# Substitutions in a minibinder against a TIR domain-containing protein

Our target was a TIR domain-containing protein from Alteromonadales.

Target sequence: MESVFISYSTDASKKAKSVSNYLSKLGVNSFVFEKNLEREVGNHQAQIRNEISNSNSIILILSVRSKDSPWVSHELGIALGLNKQIYVFKTSHNMTLPNYIDTLNLRVLNKLDELDNYYKKIGK

Starting binder: SVDFARLRRRLERLIREAEREGLADYVEELRQALRSLERAERAGEPPYEDLPILIDDAEDYLSELRARRRR

Predicted complex (target, then binder):
Amino acid sequence: MESVFISYSTDASKKAKSVSNYLSKLGVNSFVFEKNLEREVGNHQAQIRNEISNSNSIILILSVRSKDSPWVSHELGIALGLNKQIYVFKTSHNMTLPNYIDTLNLRVLNKLDELDNYYKKIGK
Amino acid sequence: SVDFARLRRRLERLIREAEREGLADYVEELRQALRSLERAERAGEPPYEDLPILIDDAEDYLSELRARRRR
């Protein structure tokens, strides 16, 4: 079964849930990892690496609280090093991608039905 | 079936709350969302798909932040 690591901050909880629910309708399991950007999440690094390693792809939900977070850069580094497919899902259509994400030329999603392009299986 | 007036009132309240909390980047994002809502209304189009979710998440975030700061 296909699995996805979903990364988000506390200002995007309902967005993350809506993405997870949509993927579930497509038969895709997700691991949803919330980051509290007001406190360190320091002793979760091994878990994060293991969950990324066990996932087929990564969805980074980019929100106001997360877009400049060093934890996003860290997760991107892990995912790139493990050759995982990475998608960026913006919480706002008008949000400018931070330079460190923009220069990676990652696939950017703005609408839930765009997930069909990557996760919907032929012959369901 | 989109209630532009209700969404506008919620965004305006969130902007004031974000200002009170000193979150300049959040104020900027919410003002952009408000302008997007106003453009959609003038064009006779629905707002972008995730605007209600963005409002819901901002309400939850600011409510939680305010509760935490009061403790």
């Amino acid at each position: 079964m296909e699995s996805v690591f979903i990364s988000y901050s506390t200002d995007a909880s309902k967005k993350a849930k809506s993405v997870s629910n949509y993927l579930s309708k497509l038969g895709v399991n997700s691991f949803v990892f919330e980051k509290n950007l007001e406190r360190e999440v320091g002793n979760h690094q091994a878990q994060i690496r293991n969950e990324i390693s066990n996932s087929n792809s990564i969805i980074l939900i980019l929100s106001v609280r997360s877009k400049d977070s060093p934890w996003v850069s860290h997760e991107l580094g892990i995912a790139l090093g493990l050759n995982k497919q990475i998608y960026v899902f913006k919480t706002s259509h008008n949000m400018t991608l931070p330079n460190y994400i923009d220069t990676l030329n990652l696939r950017v999603l703005n609408k839930l039905d765009e997930l069909d392009n990557y996760y919907k299986k032929i012959g369901k | 079936s989109v209630d532009f007036a209700r969404l506008r009132r919620r965004l305006e309240r969130l902007i004031r709350e974000a200002e009170r909390e000193g979150l300049a980047d959040y104020v900027e994002e919410l003002r952009q969302a408000l302008r997007s809502l106003e453009r959609a209304e003038r064009a006779g189009e629905p707002p972008y798909e995730d605007l209600p979710i963005l409002i819901d998440d901002a309400e939850d975030y600011l409510s939680e932040l305010r509760a935490r700061r009061r403790r």

Every structure and binding outcome here is a prediction from a modelled interface, not a measurement.

## Round 1: Leu23 to Tyr, Glu29 to Ile, Ile53 to Met

In the binder, loop residue Leu23 grazed target Arg65, Glu29 on helix 2 rested against target Val64, and Ile53 on helix 3 against target Lys14 and Lys15. Substituting all three was predicted to be strongly unfavorable. No reliable pose emerged to explain why, and the start remained the best design so far.

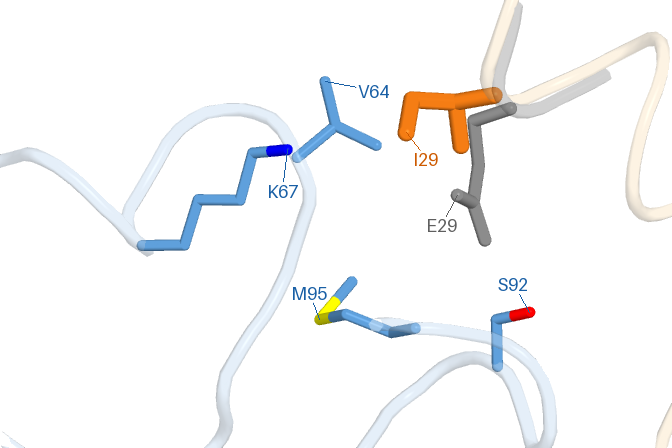
Glu29 to Ile overlaid on the earlier pose near target Val64, with the old side chain gray, the new orange and target residues blue. Each close-up shows one of several predicted models, with close polar atoms joined by dashes; some don't hold up in repeat predictions, and the text doesn't count them.

## Round 2: Asp56 to Leu, Tyr61 to Arg

On helix 3, Asp56 touched target Lys14, and Tyr61 lay against target Asp11 and Arg65. Following these substitutions, modelled binding was badly impaired, with no dependable placement. An arginine beside target Arg65 may have been repelled.

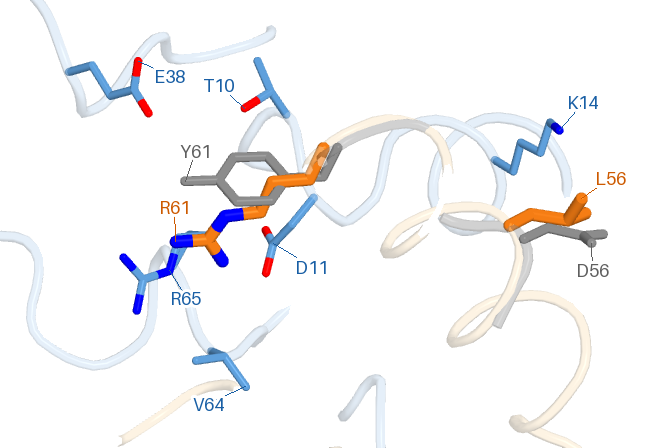
Tyr61 to Arg and Asp56 to Leu on the earlier pose, with target Asp11, Lys14 and Arg65.

## Round 3: Asp25 to Gly, Glu29 to Val, Leu51 to Asp

Asp25 brushed target Val64, Glu29 leaned on it, and Leu51 had no stable partner. The predicted change in binding was a large decrease, leaving the pose uncertain. Glycine and valine both suit helices poorly, so helix 2 may have suffered.

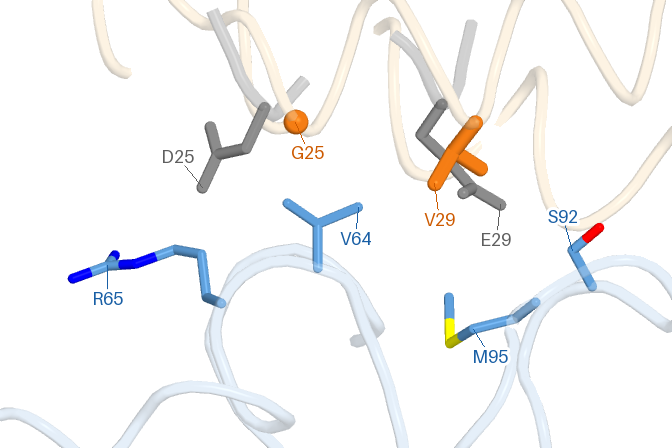
Glu29 to Val and Asp25 to Gly near target Val64 and Arg65.

## Round 4: Asp50 to Ile, Ile53 to Asp, Tyr61 to Phe

Asp50 formed a salt bridge with target Lys15, Ile53 met target Lys14 and Lys15, and Tyr61 covered target Asp11 and Arg65. The combination was computed to be highly unfavorable.

Ile50 touched target Lys15 and Phe89, and Asp53 hydrogen-bonded to target Ser18. But Phe61 lost steady contact, and salt bridges vanished at position 50 and between binder Arg68 and target Glu38. Those losses probably outweighed the gains.

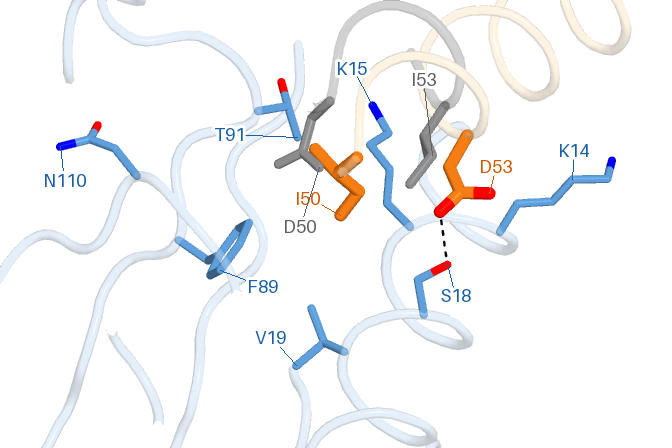
Asp50 to Ile and Ile53 to Asp with target Lys15, Ser18 and Phe89.

## Round 5: Asp56 to Tyr, Tyr61 to Trp

Here larger aromatics replaced Asp56, against target Lys14, and Tyr61, against target Asp11 and Arg65. Afterwards, the complex showed weaker predicted binding. Both kept their partners, and Trp61 added target Thr10, but binder Arg68 again lost its bridge. Perhaps the bulk displaced the helix end.

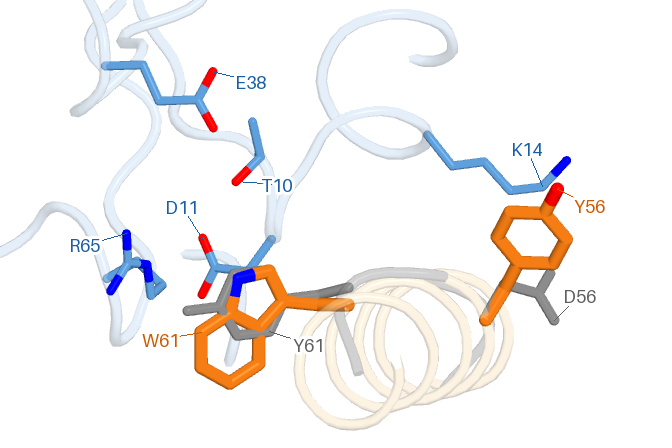
Tyr61 to Trp and Asp56 to Tyr with target Thr10, Lys14 and Arg65.

## Round 6: Ile53 to Leu, Asp57 to Ser

Ile53 sat against target Lys14 and Lys15, while Asp57 hydrogen-bonded to the backbone of target Ser13, Lys14 and Lys15. Expected binding fell steeply, with no trustworthy pose. A carboxylate suits the exposed backbone amides at the start of a helix, as here, and short, neutral serine probably could not replace it.

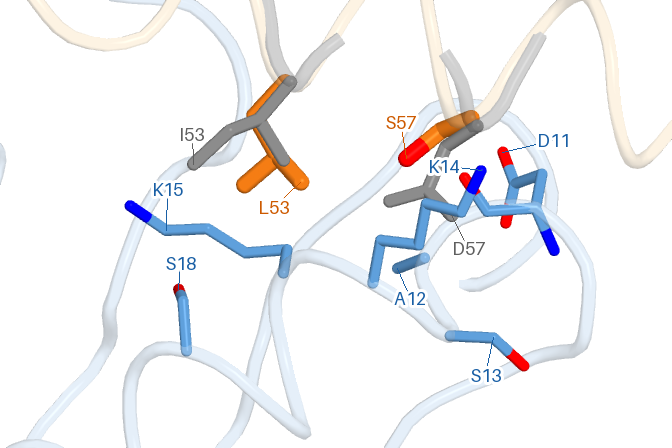
Asp57 to Ser and Ile53 to Leu on the earlier pose, beside target Ser13, Lys14 and Lys15.

## Round 7: Tyr26 to Phe, Tyr48 to Gln, Tyr61 to Asn

Binder Tyr26 contacted target Asp11 and Val64, Tyr48 contacted target His93, and Tyr61 target Asp11 and Arg65. Replacing them was predicted to be very unfavorable, and the binder could not be placed reliably. Losing two broad rings plausibly removed too much packing surface.

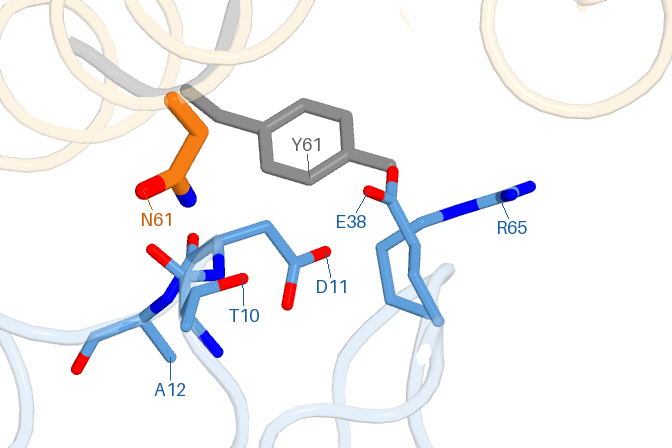
Tyr61 to Asn on the earlier pose, near target Asp11 and Arg65.

## Round 8: Gln32 to Glu, Tyr48 to Arg

Gln32 on helix 2 skimmed target Asn94, and loop residue Tyr48 lay against target His93. With these substitutions, modelled binding was impaired. Glu32 hydrogen-bonded to target Asn94 and Arg48 to target Ser92, but that apparently did not repay the lost ring contact.

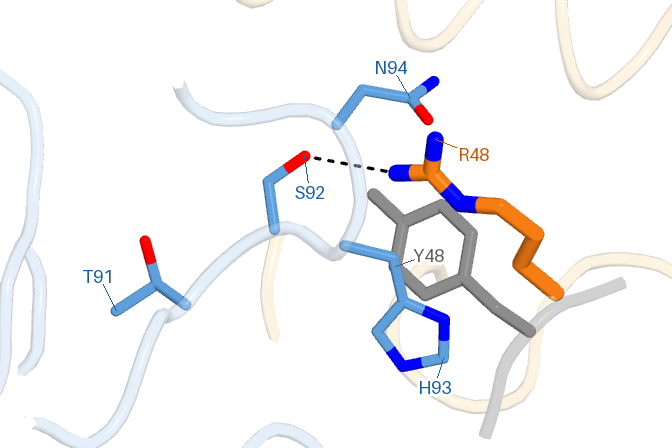
Tyr48 to Arg beside target Ser92 and His93.

## Round 9: Asp25 to Trp, Glu29 to Gln

Still working from the start, we return to target Val64, touched lightly by Asp25 and more fully by Glu29. The computed change was a large drop in binding, without a credible pose. Tryptophan's bulk or the loss of negative charge near target Arg65 could have been responsible.

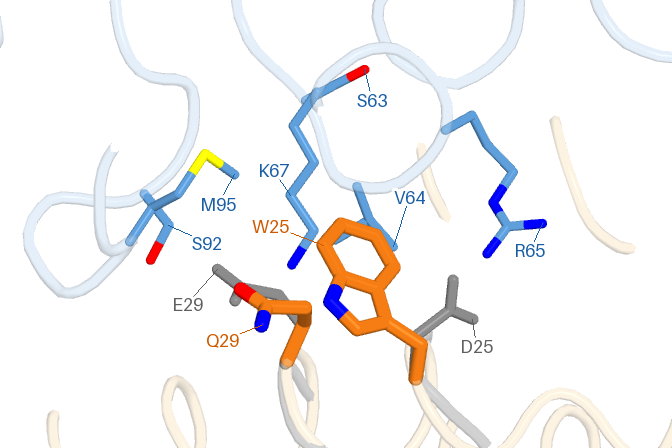
Asp25 to Trp and Glu29 to Gln on the earlier pose, near target Val64 and Arg65.

## Round 10: Asp25 to Glu, Asp57 to Asn

Asp25 grazed target Val64, and Asp57 held the backbone of target Ser13 through Lys15. This chemically modest pair was predicted to be strongly unfavorable, leaving no settled pose. Asparagine keeps aspartate's shape, so the charge at 57 may matter, though position 25 changed too.

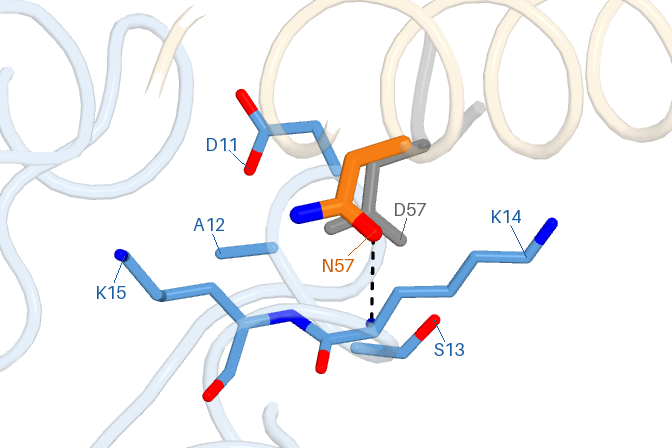
Asp57 to Asn with target Ser13, Lys14 and Lys15.

## Round 11: Gln32 to Glu, Tyr48 to Phe, Leu65 to Ile

Gln32 and Leu65 only brushed target Asn94 and Glu38, respectively, while Tyr48 rested on target His93. Following the substitutions, predicted binding weakened.

Phe48 met target Ser92 and His93, and binder Glu49 gained a hydrogen bond to target Leu112's backbone. Glu32 stayed marginal, and Ile65 lost contact. These contacts do not readily explain the decline.

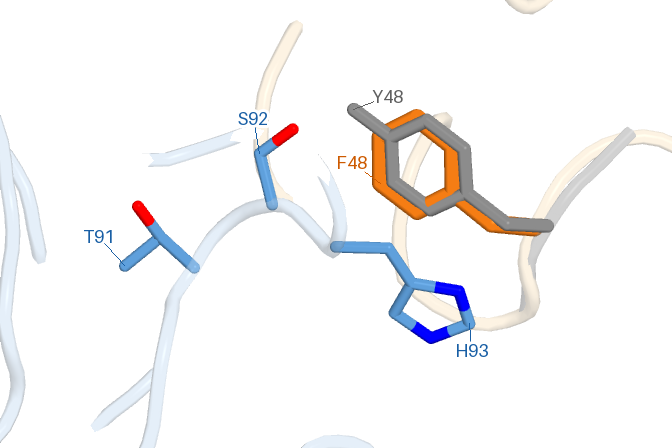
Tyr48 to Phe beside target Ser92 and His93.

## Round 12: Asp25 to Asn, Asp57 to Ala, Tyr61 to Glu

Asp25 skimmed target Val64, Asp57 bonded to the target backbone, and Tyr61 covered target Asp11 and Arg65. Expected binding decreased sharply, with no dependable pose, so the start was still the best design so far. Alanine's side chain cannot accept hydrogen bonds, and Glu61 may have repelled target Asp11.

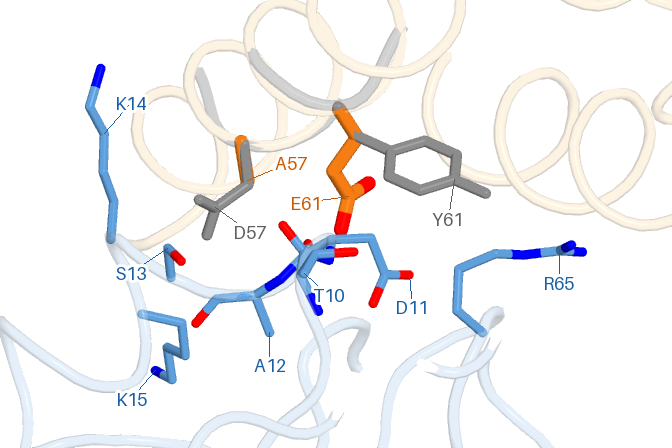
Tyr61 to Glu and Asp57 to Ala on the earlier pose, with target Asp11, Lys14 and Arg65.

## Round 13: Arg39 to Glu, Leu51 to Asp, Asp56 to Arg

Arg39 on helix 2 and Leu51 on helix 3 had no stable target partner, while Asp56 touched target Lys14. The combination was predicted to be favorable and became the best design so far.

Glu39 stayed clear, Asp51 grazed target His93, and Arg56 still met target Lys14. Binder Ser36 gained a hydrogen bond to target His93, Asp50 to that residue's backbone, and Glu49 to target Leu112's backbone, although Asp50 lost its bridge to target Lys15. The binder may have settled differently, but no single substitution can take credit; Asp51 had also appeared in round 3.

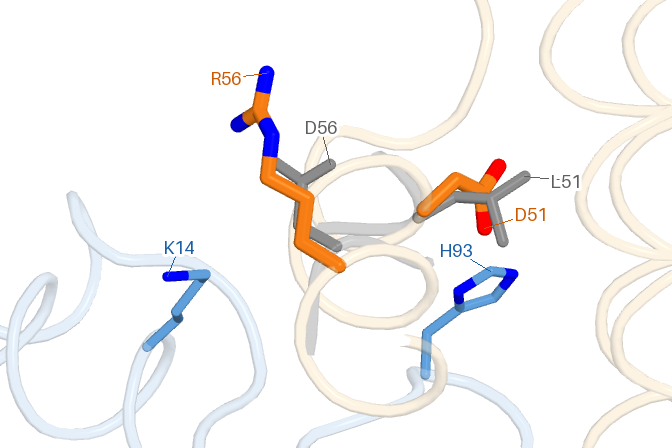
Asp56 to Arg and Leu51 to Asp with target Lys14 and His93.

## Round 14: Gln32 to Ile, Ser36 to Gln, Tyr61 to His

In this new background, Gln32 rested on target Asn94, Ser36 hydrogen-bonded to target His93 and Asn94, and Tyr61 met target Asp11 and Arg65. After substitution, modelled binding was severely impaired and the pose uncertain. Glutamine may have been too long for serine's place.

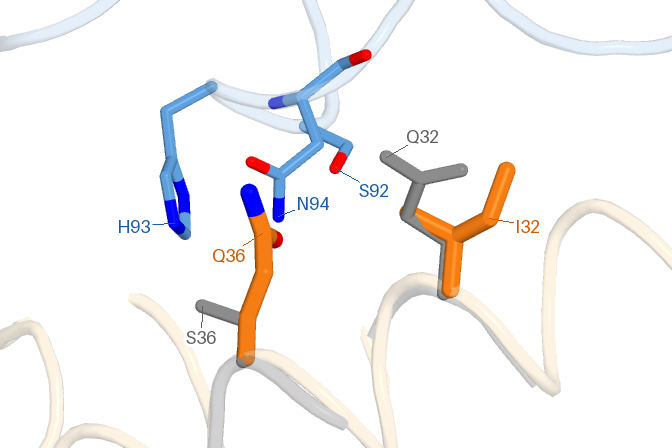
Ser36 to Gln and Gln32 to Ile on the earlier pose, near target His93 and Asn94.

## Round 15: Glu29 to Val, Asp60 to Glu

Glu29 leaned on target Val64, and Asp60 formed a salt bridge with target Lys14. The predicted change was a large loss of binding, with no reliable placement. Every variant replacing Glu29 had fared this way, suggesting it mattered, though it never changed alone.

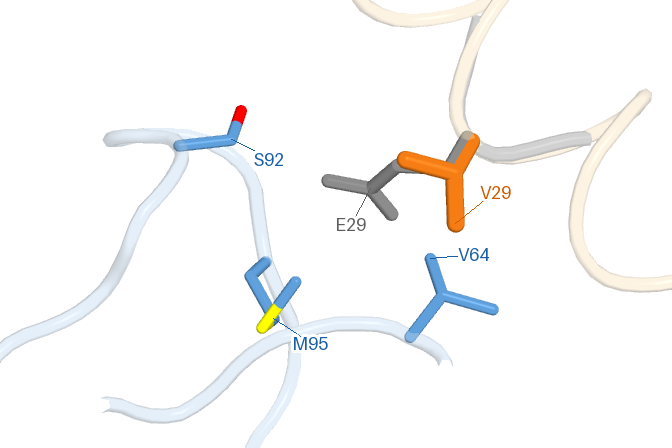
Glu29 to Val on the earlier pose, beside target Val64.

## Round 16: Ser36 to Lys, Ile53 to Thr, Asp57 to Leu

Ser36 bonded to target His93 and Asn94, Ile53 met target Lys14 and Lys15, and Asp57 held their backbone. These substitutions were computed to be highly unfavorable, and round 13's design stood. No clear pose emerged; leucine probably left the target's backbone amides unsatisfied.

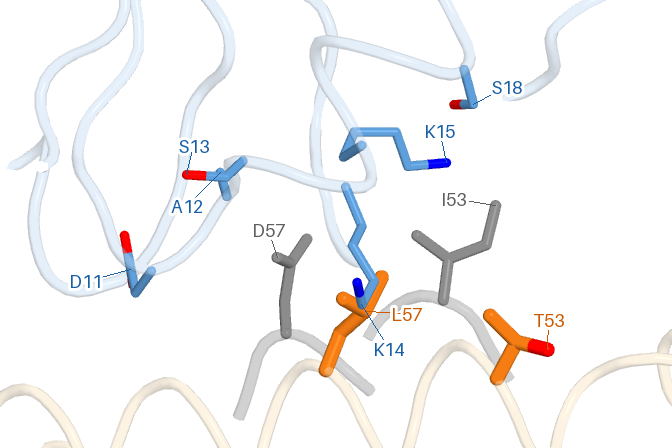
Asp57 to Leu and Ile53 to Thr on the earlier pose, with target Ser13, Lys14 and Lys15.

## Round 17: Leu11 to Ala, Arg56 to Asp

Leu11 on helix 1 made no steady target contact, and Arg56 touched target Lys14. Following these substitutions, predicted binding improved, giving a new best design so far.

Ala11 stayed off the interface, and the restored Asp56 still met target Lys14. Binder Tyr61 gained a hydrogen bond to target Arg65, while binder Asp25 lost a salt bridge to it. Aspartate plausibly suited the lysine better, but Ala11 may also have contributed.

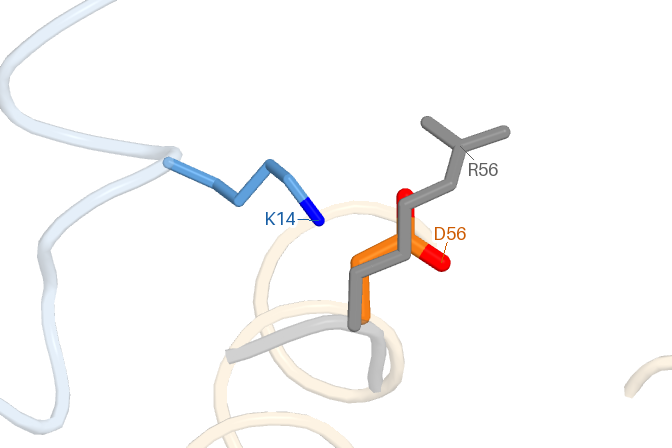
Arg56 to Asp beside target Lys14.

## Round 18: Tyr48 to Asn, Asp57 to Trp

Tyr48 lay against target His93, and Asp57 bonded to the backbone of target Ser13 through Lys15. Expected binding dropped steeply, without a trustworthy pose. Tryptophan probably could neither fit nor reproduce aspartate's hydrogen bonds.

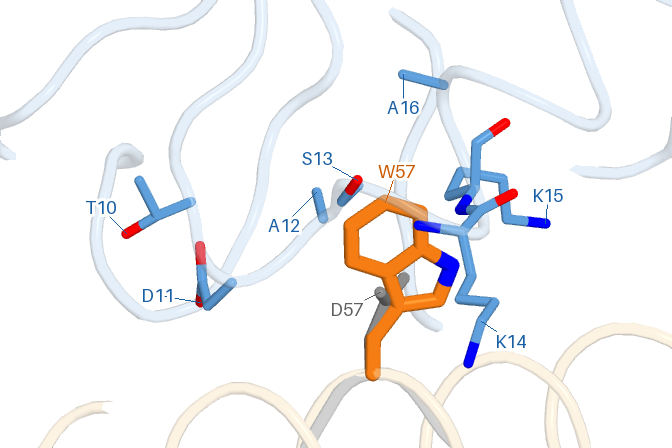
Asp57 to Trp on the earlier pose, near target Ser13, Lys14 and Lys15.

## What this target wants

The best design overall came from round 17. It carried Leu11 to Ala, Arg39 to Glu and Leu51 to Asp, with a confidently modelled interface and far better predicted binding than the start.

Final binder: SVDFARLRRRAERLIREAEREGLADYVEELRQALRSLEEAERAGEPPYEDDPILIDDAEDYLSELRARRRR

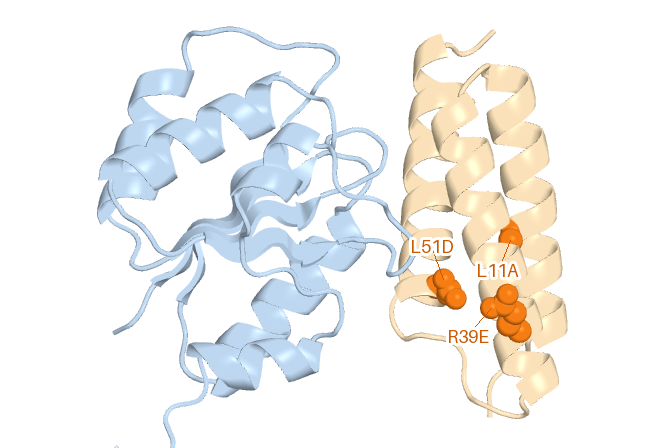
The final complex, with the target pale blue, the binder pale orange and side chains differing from the start as orange spheres.

On helix 3, the predictions favor Asp57 against the backbone of target Ser13 through Lys15, hydrophobic Ile53 along the target's lysines, and Asp56 and Asp60 beside target Lys14. They favor Tyr61, able to both pack and hydrogen-bond, at target Arg65, and Arg68 opposite target Glu38.

Elsewhere they favor Tyr26 and Glu29 against target Val64, Gln32 at target Asn94, and Glu49 at target Leu112's backbone. Around target His93, they favor Tyr48's ring, small polar Ser36 and Asp50.

They disfavor replacing Asp57, Tyr61, Ile53, Tyr48 or Glu29, even conservatively, although these were only tested in combinations. Added bulk or hydrogen bonds did not ensure better predicted binding. The lasting gains came with substitutions at positions that hardly touched the target, leaving its main partners in place.